Designing a helical minibinder against FlbT

The target is the flagellar protein FlbT from Methylobacterium, possibly a single domain of it: MALKLTIRPGETVYINGAEICNAGSGVSLVIKNHCRILRESEMIRESEATSPCSKMVFALQQIVLKENPFEELNELSRLAVQILQAMPSAAPQILEIQQLLSEKKTHVAFKKGKALMVLEAECFREAAAGRTTMG

The starting binder has 71 residues: SRGRELVERMRREGPEPAARAFRALMDEVDEAHRRGSPAAREGNELFDEAMDIIRRSPELAEAVQRVLEEQ

Computed backbone of the complex, before any changes:
């Protein structure tokens, strides 16, 4: 089960916590074992984490990056309560993220968090459209 | 503790009362975080236990979503 990883010039990728920046021309690597991979381009900046779901995504990416992310796991629980109170329809997604984290599938949880952030943005867009229509 | 009592109710009661106990637990956890006390850490642990209980029971998961949406 090999993964082909193409890294562009100047691109940063994290592999099992190691930060790797390609200082040269483009390269294709084959990773022959399972590993945790997170591309910098998949990440959001802290300044972009302005909503409860985007804050959860930021915490999840830190959980992917760190071996022992105790502070981030505590923050995640706090955010989960906030999200469920504000957006109860997110309960299935929150449950799935918690399940994945309990199974130590942190990158999959991060991807599900990004999907939840998209759902949150759609809810905001629908709310804004409703106000515009009513106004 | 009150939070521990709520989790134990979730284990022994049917889906509807367990879901309402979970909603009460979320209020307790949110309050503990606002106080910034050692209770916030216990609250997180209890919340994680509660989420595990919900995950193992499809009937409870449906009840939880319904109870939360009643707000």
């Amino acid at each position: 089960m090999a993964l082909k990883l193409t890294i562009r010039p100047g691109e940063t990728v994290y592999i099992n916590g190691a930060e790797i920046c390609n200082a040269g021309s483009g390269v294709s690597l084959v990773i022959k074992n399972h590993c945790r991979i997170l591309r910098e381009s998949e990440m959001i900046r802290e300044s972009e984490a302005t909503s409860p779901c985007s804050k959860m995504v930021f915490a999840l990416q830190q959980i992917v990056l760190k071996e022992n992310p105790f502070e981030e796991l505590n923050e995640l629980s706090r955010l989960a309560v906030q999200i469920l109170q504000a957006m109860p329809s997110a309960a299935p997604q929150i449950l799935e993220i918690q399940q994945l984290l309990s199974e130590k599938k942190t990158h999959v949880a991060f991807k599900k968090g990004k999907a939840l952030m998209v759902l949150e943005a759609e809810c905001f867009r629908e709310a804004a459209a409703g106000r515009t229509t009513m106004g | 503790s009150r939070g521990r009592e709520l989790v134990e109710r979730m284990r022994r009661e049917g889906p509807e009362p367990a879901a309402r106990a979970f909603r009460a637990l979320m209020d307790e956890v949110d309050e503990a975080h606002r106080r910034g006390s050692p209770a916030a850490r216990e609250g997180n642990e209890l919340f994680d236990e509660a989420m595990d209980i919900i995950r193992r029971s499809p009937e409870l998961a449906e009840a939880v979503q319904r109870v939360l949406e009643e707000q």

The site is a helical surface of FlbT, with a hydrophobic middle (Ala80, Val81, Leu84, Ile94, Leu95) bordered by polar residues such as Asn74, Ser77, Gln85 and Gln99. The binder meets it with its second, third and fourth helices. Every residue mentioned with a number above 71 belongs to the target.

All structures and outcomes here come from computation, and none reflects a measured affinity. Each candidate is made from, and compared with, the best design so far, called the reference.

1. The first candidate changes Gln65 to Glu in the binder's fourth helix, where the glutamine only grazes target Pro88, Ser89 and Pro92. It ranks worse, and the starting design remains the reference. The glutamate rests against Pro92, so the edit may be placing a charge where nothing compensates for it.

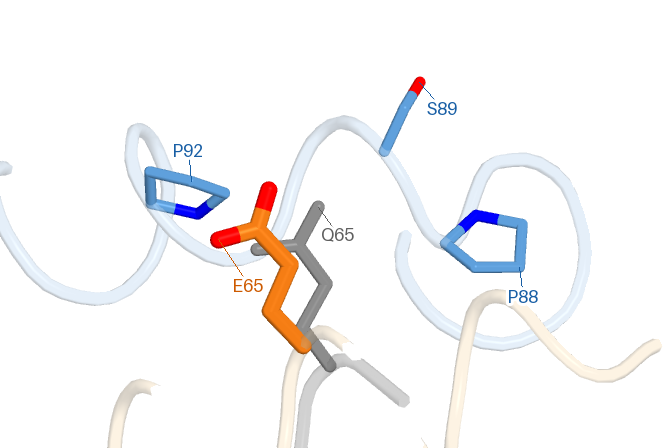
Gln65 to Glu near target Pro88, Ser89 and Pro92, with the old side chain in gray, the new one in orange and target residues in blue. Throughout, dashed lines are the polar contacts of just the one model drawn; the text counts only contacts that most of the models share.

2. Ile54, in the third helix, lies against target Leu95, and the edit is Ile54 to Val. The modelled interface improves, and this candidate becomes the reference. Valine keeps the Leu95 contact, while binder Met26 gains one with target Gln85. Removing a methylene group may let the helices settle more comfortably.

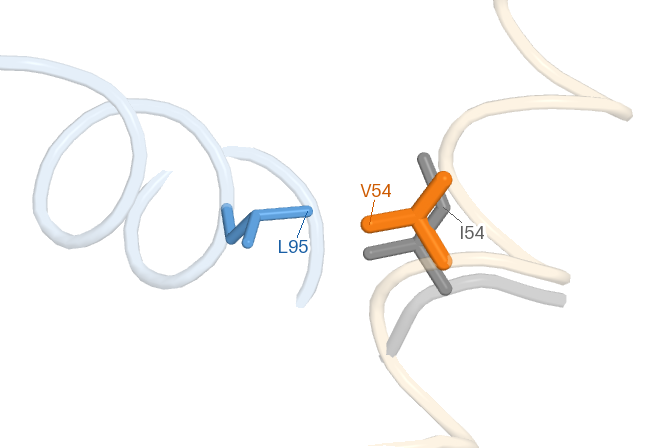
Ile54 to Val beside target Leu95.

3. Gln65 to Glu is tried on the new reference, where the glutamine again sits loosely by target Pro88, Ser89 and Pro92. The result is a predicted loss, so Gln65 stays. This time the glutamate makes no consistent contact with the target, and its charge apparently brings nothing in return.

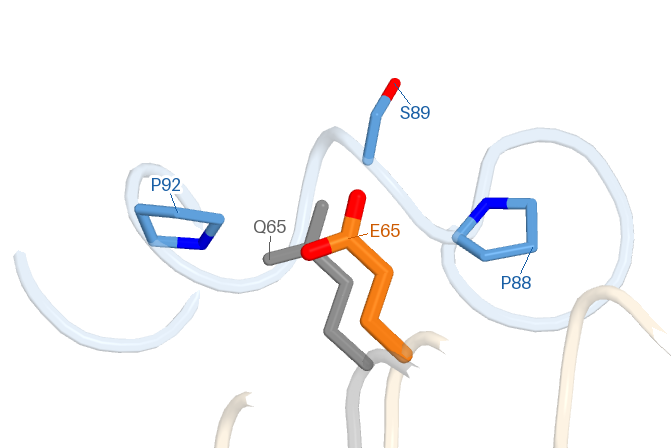
Gln65 to Glu, shown with target Pro88, Ser89 and Pro92.

4. Asp48, in the third helix, hydrogen bonds to target Ser77. Changing Asp48 to Glu ranks far worse and is not kept. Glutamate still bonds to Ser77 and also leans against it, but binder Asn44 loses its hydrogen bond to the backbone of target Asn74. The longer side chain probably upsets the spacing that allows both bonds to form together.

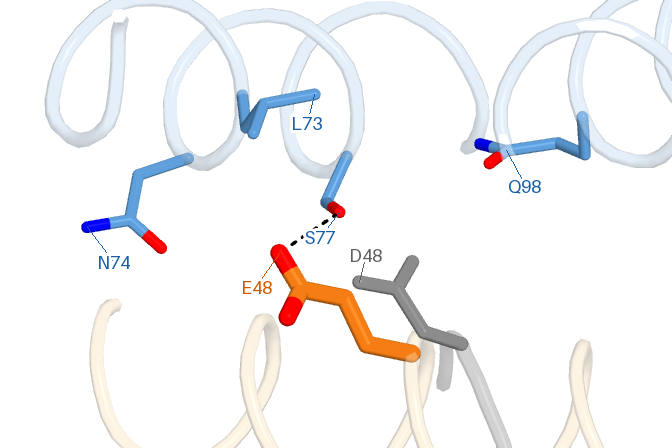
Asp48 to Glu among target Leu73, Asn74, Ser77 and Gln98.

5. The next edit is Phe47 to Glu, in the third helix, where the ring covers target Ala80, Val81 and Leu84. By the model, this candidate is much less likely to bind, and it is set aside. No reliable bound arrangement emerges. The likely cost is twofold: a broad nonpolar surface disappears, and a carboxylate would have to give up water to sit among hydrophobic groups.

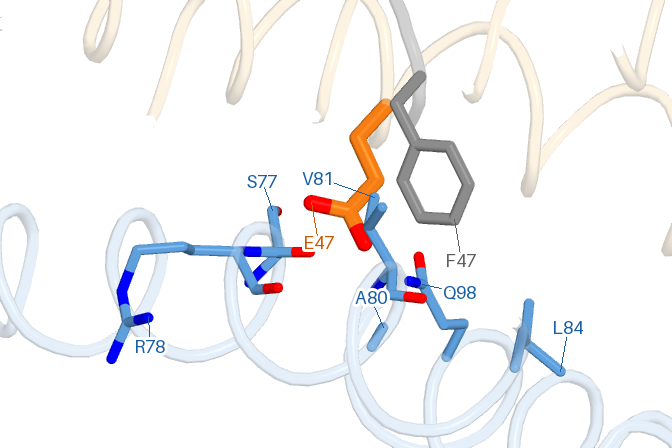
Phe47 to Glu, with the variant laid onto the earlier design's pose beside target Ser77, Arg78, Ala80, Val81, Leu84 and Gln98.

6. Val29, in the second helix, makes only glancing contact with target Val81. With Val29 changed to Ile, the modelled interface deteriorates sharply, so valine stays. Isoleucine and binder Met26 both now press on Val81, while binder Phe47 gains target Ser77 and loses Leu84. The extra bulk seems to nudge the ring off part of its hydrophobic seat.

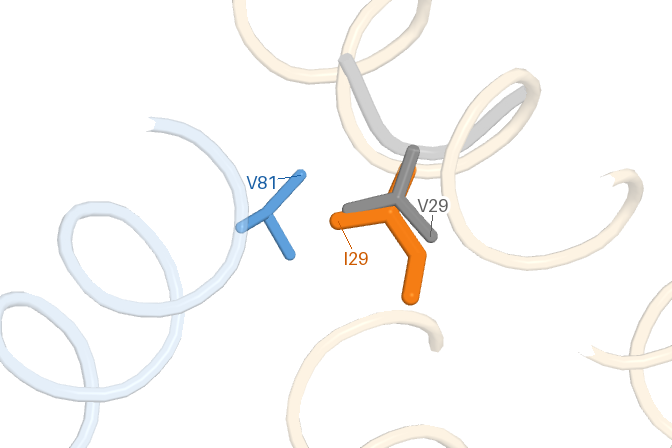
Val29 to Ile next to target Val81.

7. Met26, also in the second helix, touches target Leu84 and Gln85, and the edit is Met26 to Leu. This gives a predicted gain and a new reference. Leucine keeps those partners and adds Val81. Elsewhere on the binder, Phe22 reaches target Leu84, His33 reaches Val81 and Phe47 reaches Ser77. A branched, less flexible side chain plausibly fits this patch more snugly than methionine does.

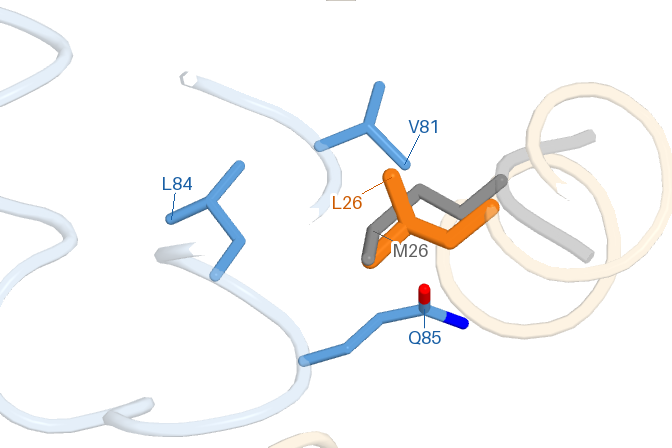
Met26 to Leu against target Val81, Leu84 and Gln85.

8. This candidate combines Asn44 to Ala, in the third helix, with Glu69 to Ile, in the fourth. Asn44 bonds to the backbone of target Asn74 and touches Ser77, while Glu69 lies against Pro88. The pair is expected to hurt badly, and neither edit is kept. Both new side chains merely brush their old partners, and binder His33 loses Val81. Alanine cannot make the side-chain hydrogen bond, a plausible cost, but the two effects cannot be separated.

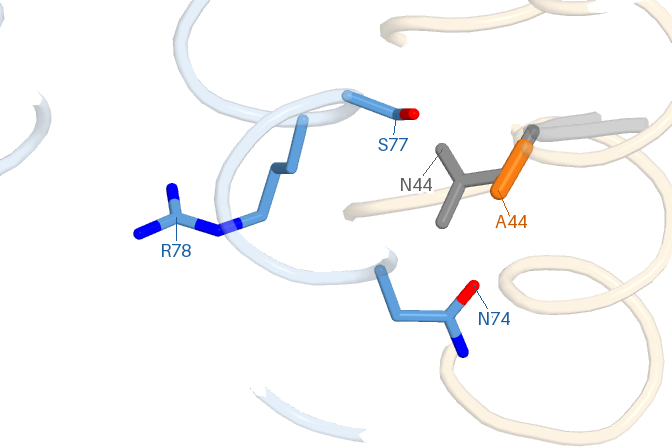
Asn44 to Ala near target Asn74, Ser77 and Arg78.

9. Arg55 to Tyr, in the third helix, is paired with Gln65 to Glu. The arginine lies along target Gln99 and hydrogen bonds to it, and the glutamine now touches Pro92. The candidate ranks better, and both edits enter the reference.

Tyr55 contacts Gln99 and Ser102 and bonds to the latter, while Glu65 stays on Pro92. Binder Arg23 gains a hydrogen bond to Gln85 and Glu69 reaches Ser89, although Phe22 and Leu68 loosen from Leu84, and Leu26 from Gln85. Tyrosine offers a flat face and a hydroxyl, which may suit this polar edge. Since Glu65 alone ranked worse on earlier references, Tyr55 is the likelier contributor, but it is never tested alone.

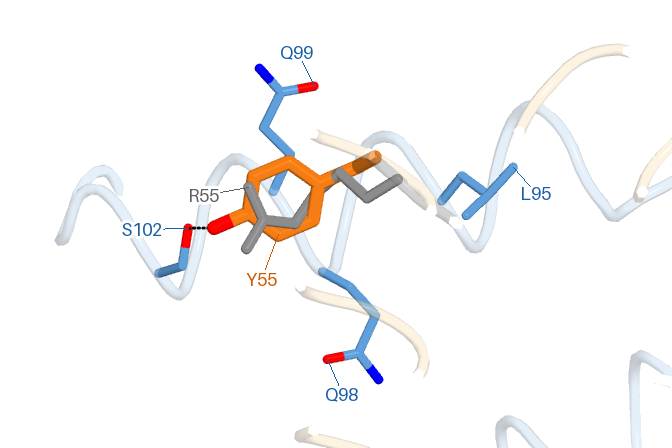
Arg55 to Tyr beside target Leu95, Gln98, Gln99 and Ser102.

10. Binder Phe47 now spans target Ser77, Ala80, Val81 and Leu84. The edit Phe47 to Leu brings a large predicted loss and is dropped. As with glutamate, the model cannot place the binder with confidence. Hydrophobicity alone therefore seems insufficient, and the site probably needs the breadth and flat shape of the ring.

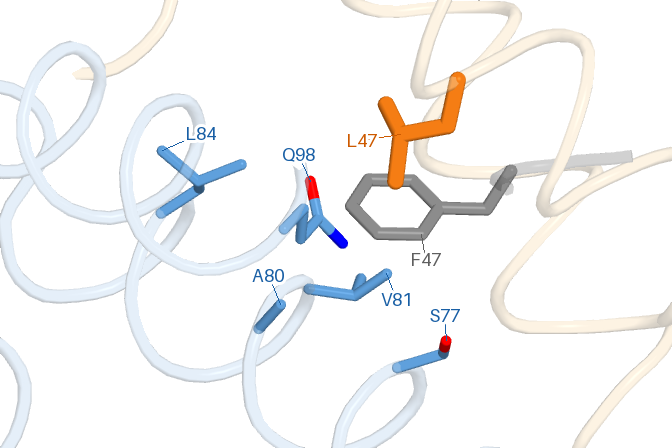
Phe47 to Leu, shown with target Ser77, Ala80, Val81, Leu84 and Gln98.

11. Phe47 to Leu is next combined with Leu68 to Val. The ring has the same partners as before, and Leu68, in the fourth helix, lightly touches target Leu84, Pro88 and Ala91. This candidate ranks far worse, leaving the reference unchanged. Again there is no dependable bound structure. Leu47 has that effect by itself, so all that can be said of Val68 is that it does not rescue it.

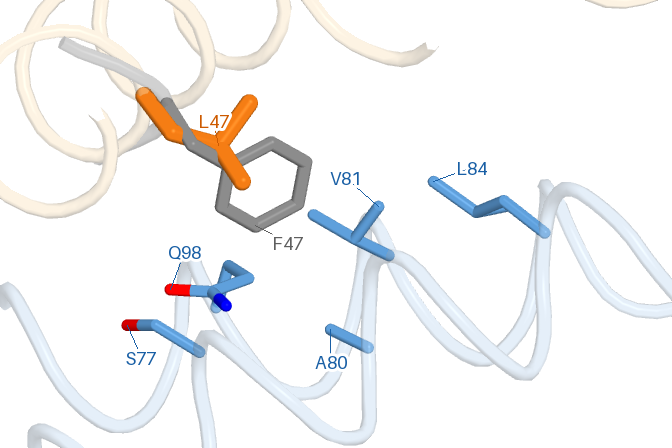
Phe47 to Leu, with the variant laid onto the earlier design's pose beside target Ser77, Ala80, Val81, Leu84 and Gln98.

12. Asp27, in the second helix, hydrogen bonds to target Gln85. Changing Asp27 to Glu is expected to hurt considerably, and aspartate stays. Glutamate hardly reaches Gln85, binder Arg23 and Asn44 lose their hydrogen bonds to the target, and His33 leaves Val81. New contacts from binder Leu26, Tyr55 and Leu68 do not make up the difference. As at position 48, the shorter acid appears to have the reach that the local geometry needs.

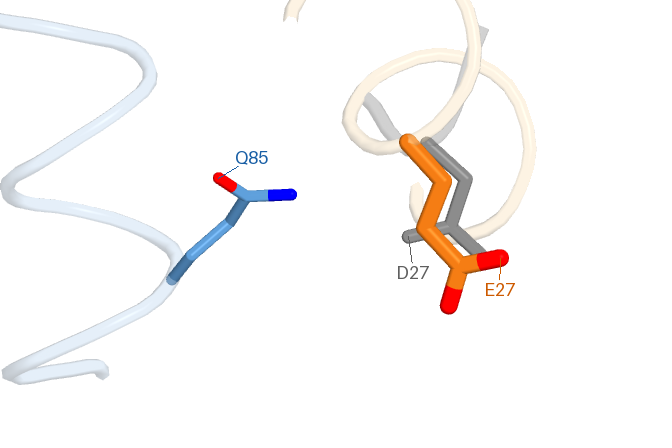
Asp27 to Glu next to target Gln85.

13. Asn44 to Tyr and Asp48 to Leu are made together, replacing the third-helix residues that bond to the target's Asn74 backbone and Ser77. The modelled interface deteriorates greatly, and both edits are discarded. The binder shifts: Tyr44 spreads over Ser77, Ala80, Val81 and Gln98, bonding to Gln98, which Leu48 also touches. Despite further new contacts from binder Asp30 and Tyr55, Arg23 loses Gln85, His33 loses Val81 and Phe47 loses Ser77. The original polar pair may hold the helix in register, though neither edit can be blamed separately.

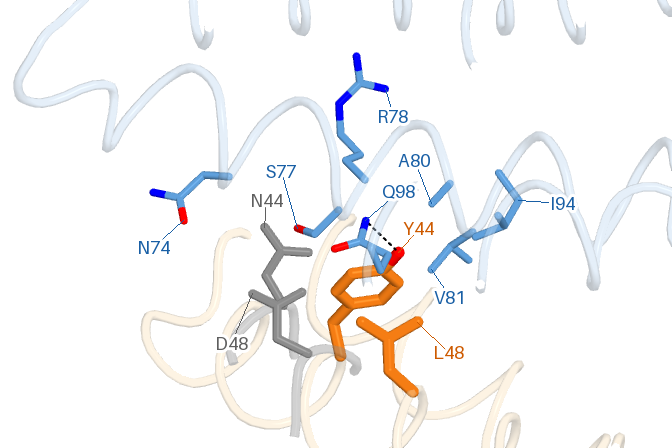
Asn44 to Tyr and Asp48 to Leu among target Asn74, Ser77, Arg78, Ala80, Val81, Ile94 and Gln98.

14. Binder Val54 rests on target Leu95, and the edit is Val54 to Leu. The candidate ranks far worse, so valine remains. Leucine keeps the Leu95 contact, and binder Phe22, Leu26 and Glu65 gain contacts, but the Arg23 and Asn44 hydrogen bonds and the His33 contact with Val81 disappear. With isoleucine also ranking below valine, extra bulk here probably tilts the binder away from more valuable interactions.

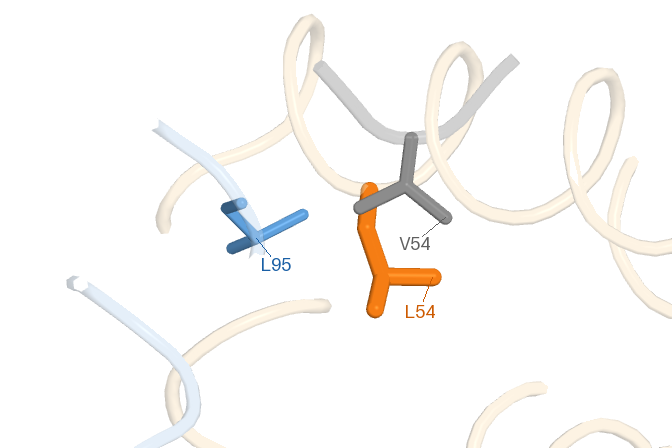
Val54 to Leu beside target Leu95.

15. His33, in the second helix, lies against target Arg78 and Val81. Changing His33 to Arg makes binding much less likely, by the model, and the edit is not kept. Arginine retains only Arg78, while binder Arg23, Phe47 and Tyr55 lose interactions with Gln85, Ser77 and Ser102, respectively. Repulsion between the two arginines and loss of the compact ring are both reasonable explanations.

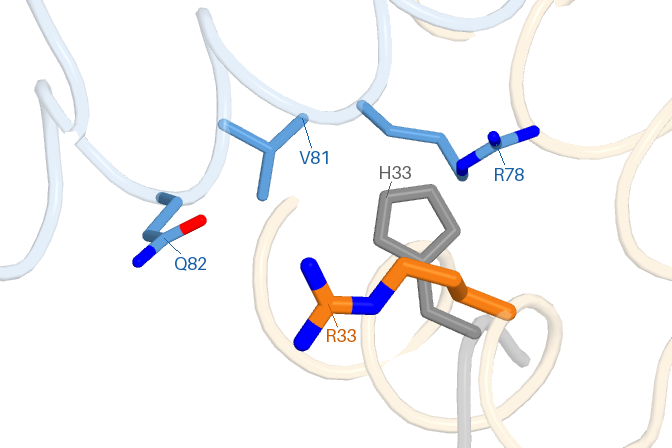
His33 to Arg near target Arg78, Val81 and Gln82.

16. Binder Leu68 skims target Leu84, Pro88 and Ala91. The edit Leu68 to Ile produces a large predicted loss, and leucine stays. Isoleucine sits more firmly on Pro88, but binder Tyr55 loses its bond to Ser102 and Glu69 leaves Ser89. Branching closer to the backbone may disturb the fourth helix, although the contacts do not fully explain so large a drop.

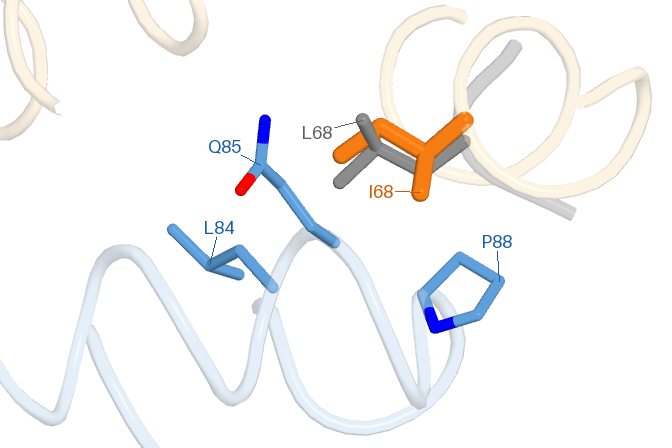
Leu68 to Ile, with the old binder laid onto the new pose beside target Leu84, Gln85 and Pro88.

17. Arg41, in the third helix, has only a marginal contact with target Asn74. Changing Arg41 to Lys ranks worse, and the reference stands. Lysine finds no lasting partner on the target, and binder His33, Tyr55 and Glu69 lose contacts with Val81, Ser102 and Ser89, respectively. The charge is unchanged, and why the effect spreads so far is unclear.

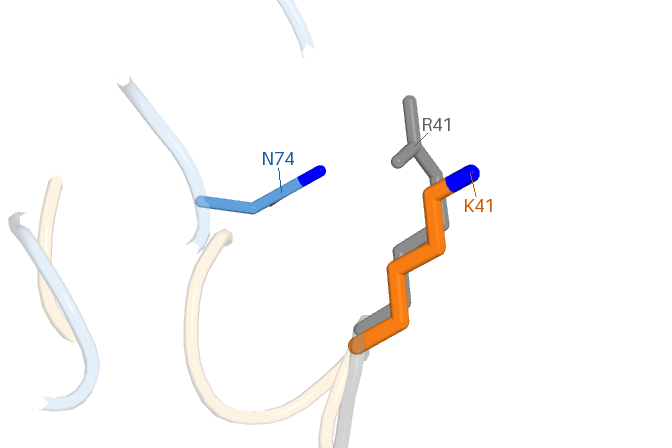
Arg41 to Lys near target Asn74.

The best design is candidate 9, which carries Met26 to Leu, Ile54 to Val, Arg55 to Tyr and Gln65 to Glu. It ranks far better than the start, and its interface is predicted with confidence.

Its sequence is: SRGRELVERMRREGPEPAARAFRALLDEVDEAHRRGSPAAREGNELFDEAMDIVYRSPELAEAVERVLEEQ

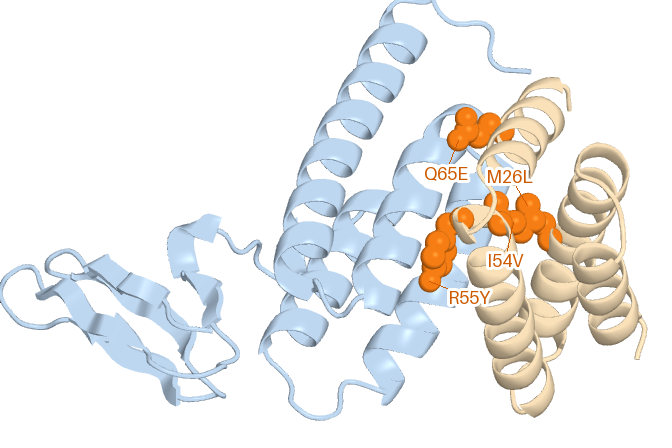
The whole final complex, with the target in pale blue, the binder in pale orange and the side chains that differ from the start as orange spheres.

Against FlbT, the predictions favor a closely fitted hydrophobic center. Binder Phe47 supplies a broad ring over target Ala80, Val81 and Leu84, flanked by Leu26, the small Val29 and the compact His33. Near target Leu95, they favor valine at position 54, alongside Met51, which is never varied.

Around this center, they favor hydrogen bonds of well-matched reach: binder Asn44 to the Asn74 backbone, Asp48 to Ser77, and Asp27 and Arg23 to Gln85. Tyrosine at 55 appears to suit Gln99 and Ser102, though it is seen only together with Glu65. Binder Glu69 meets Pro88 and Ser89, and Leu68 and Arg41 are best retained despite their light contacts.

The predictions disfavor replacing the ring at 47 with leucine or an acid, enlarging 29 or 54, lengthening either aspartate, and placing arginine opposite target Arg78. A new contact is no gain in itself if it displaces those that already position the binder.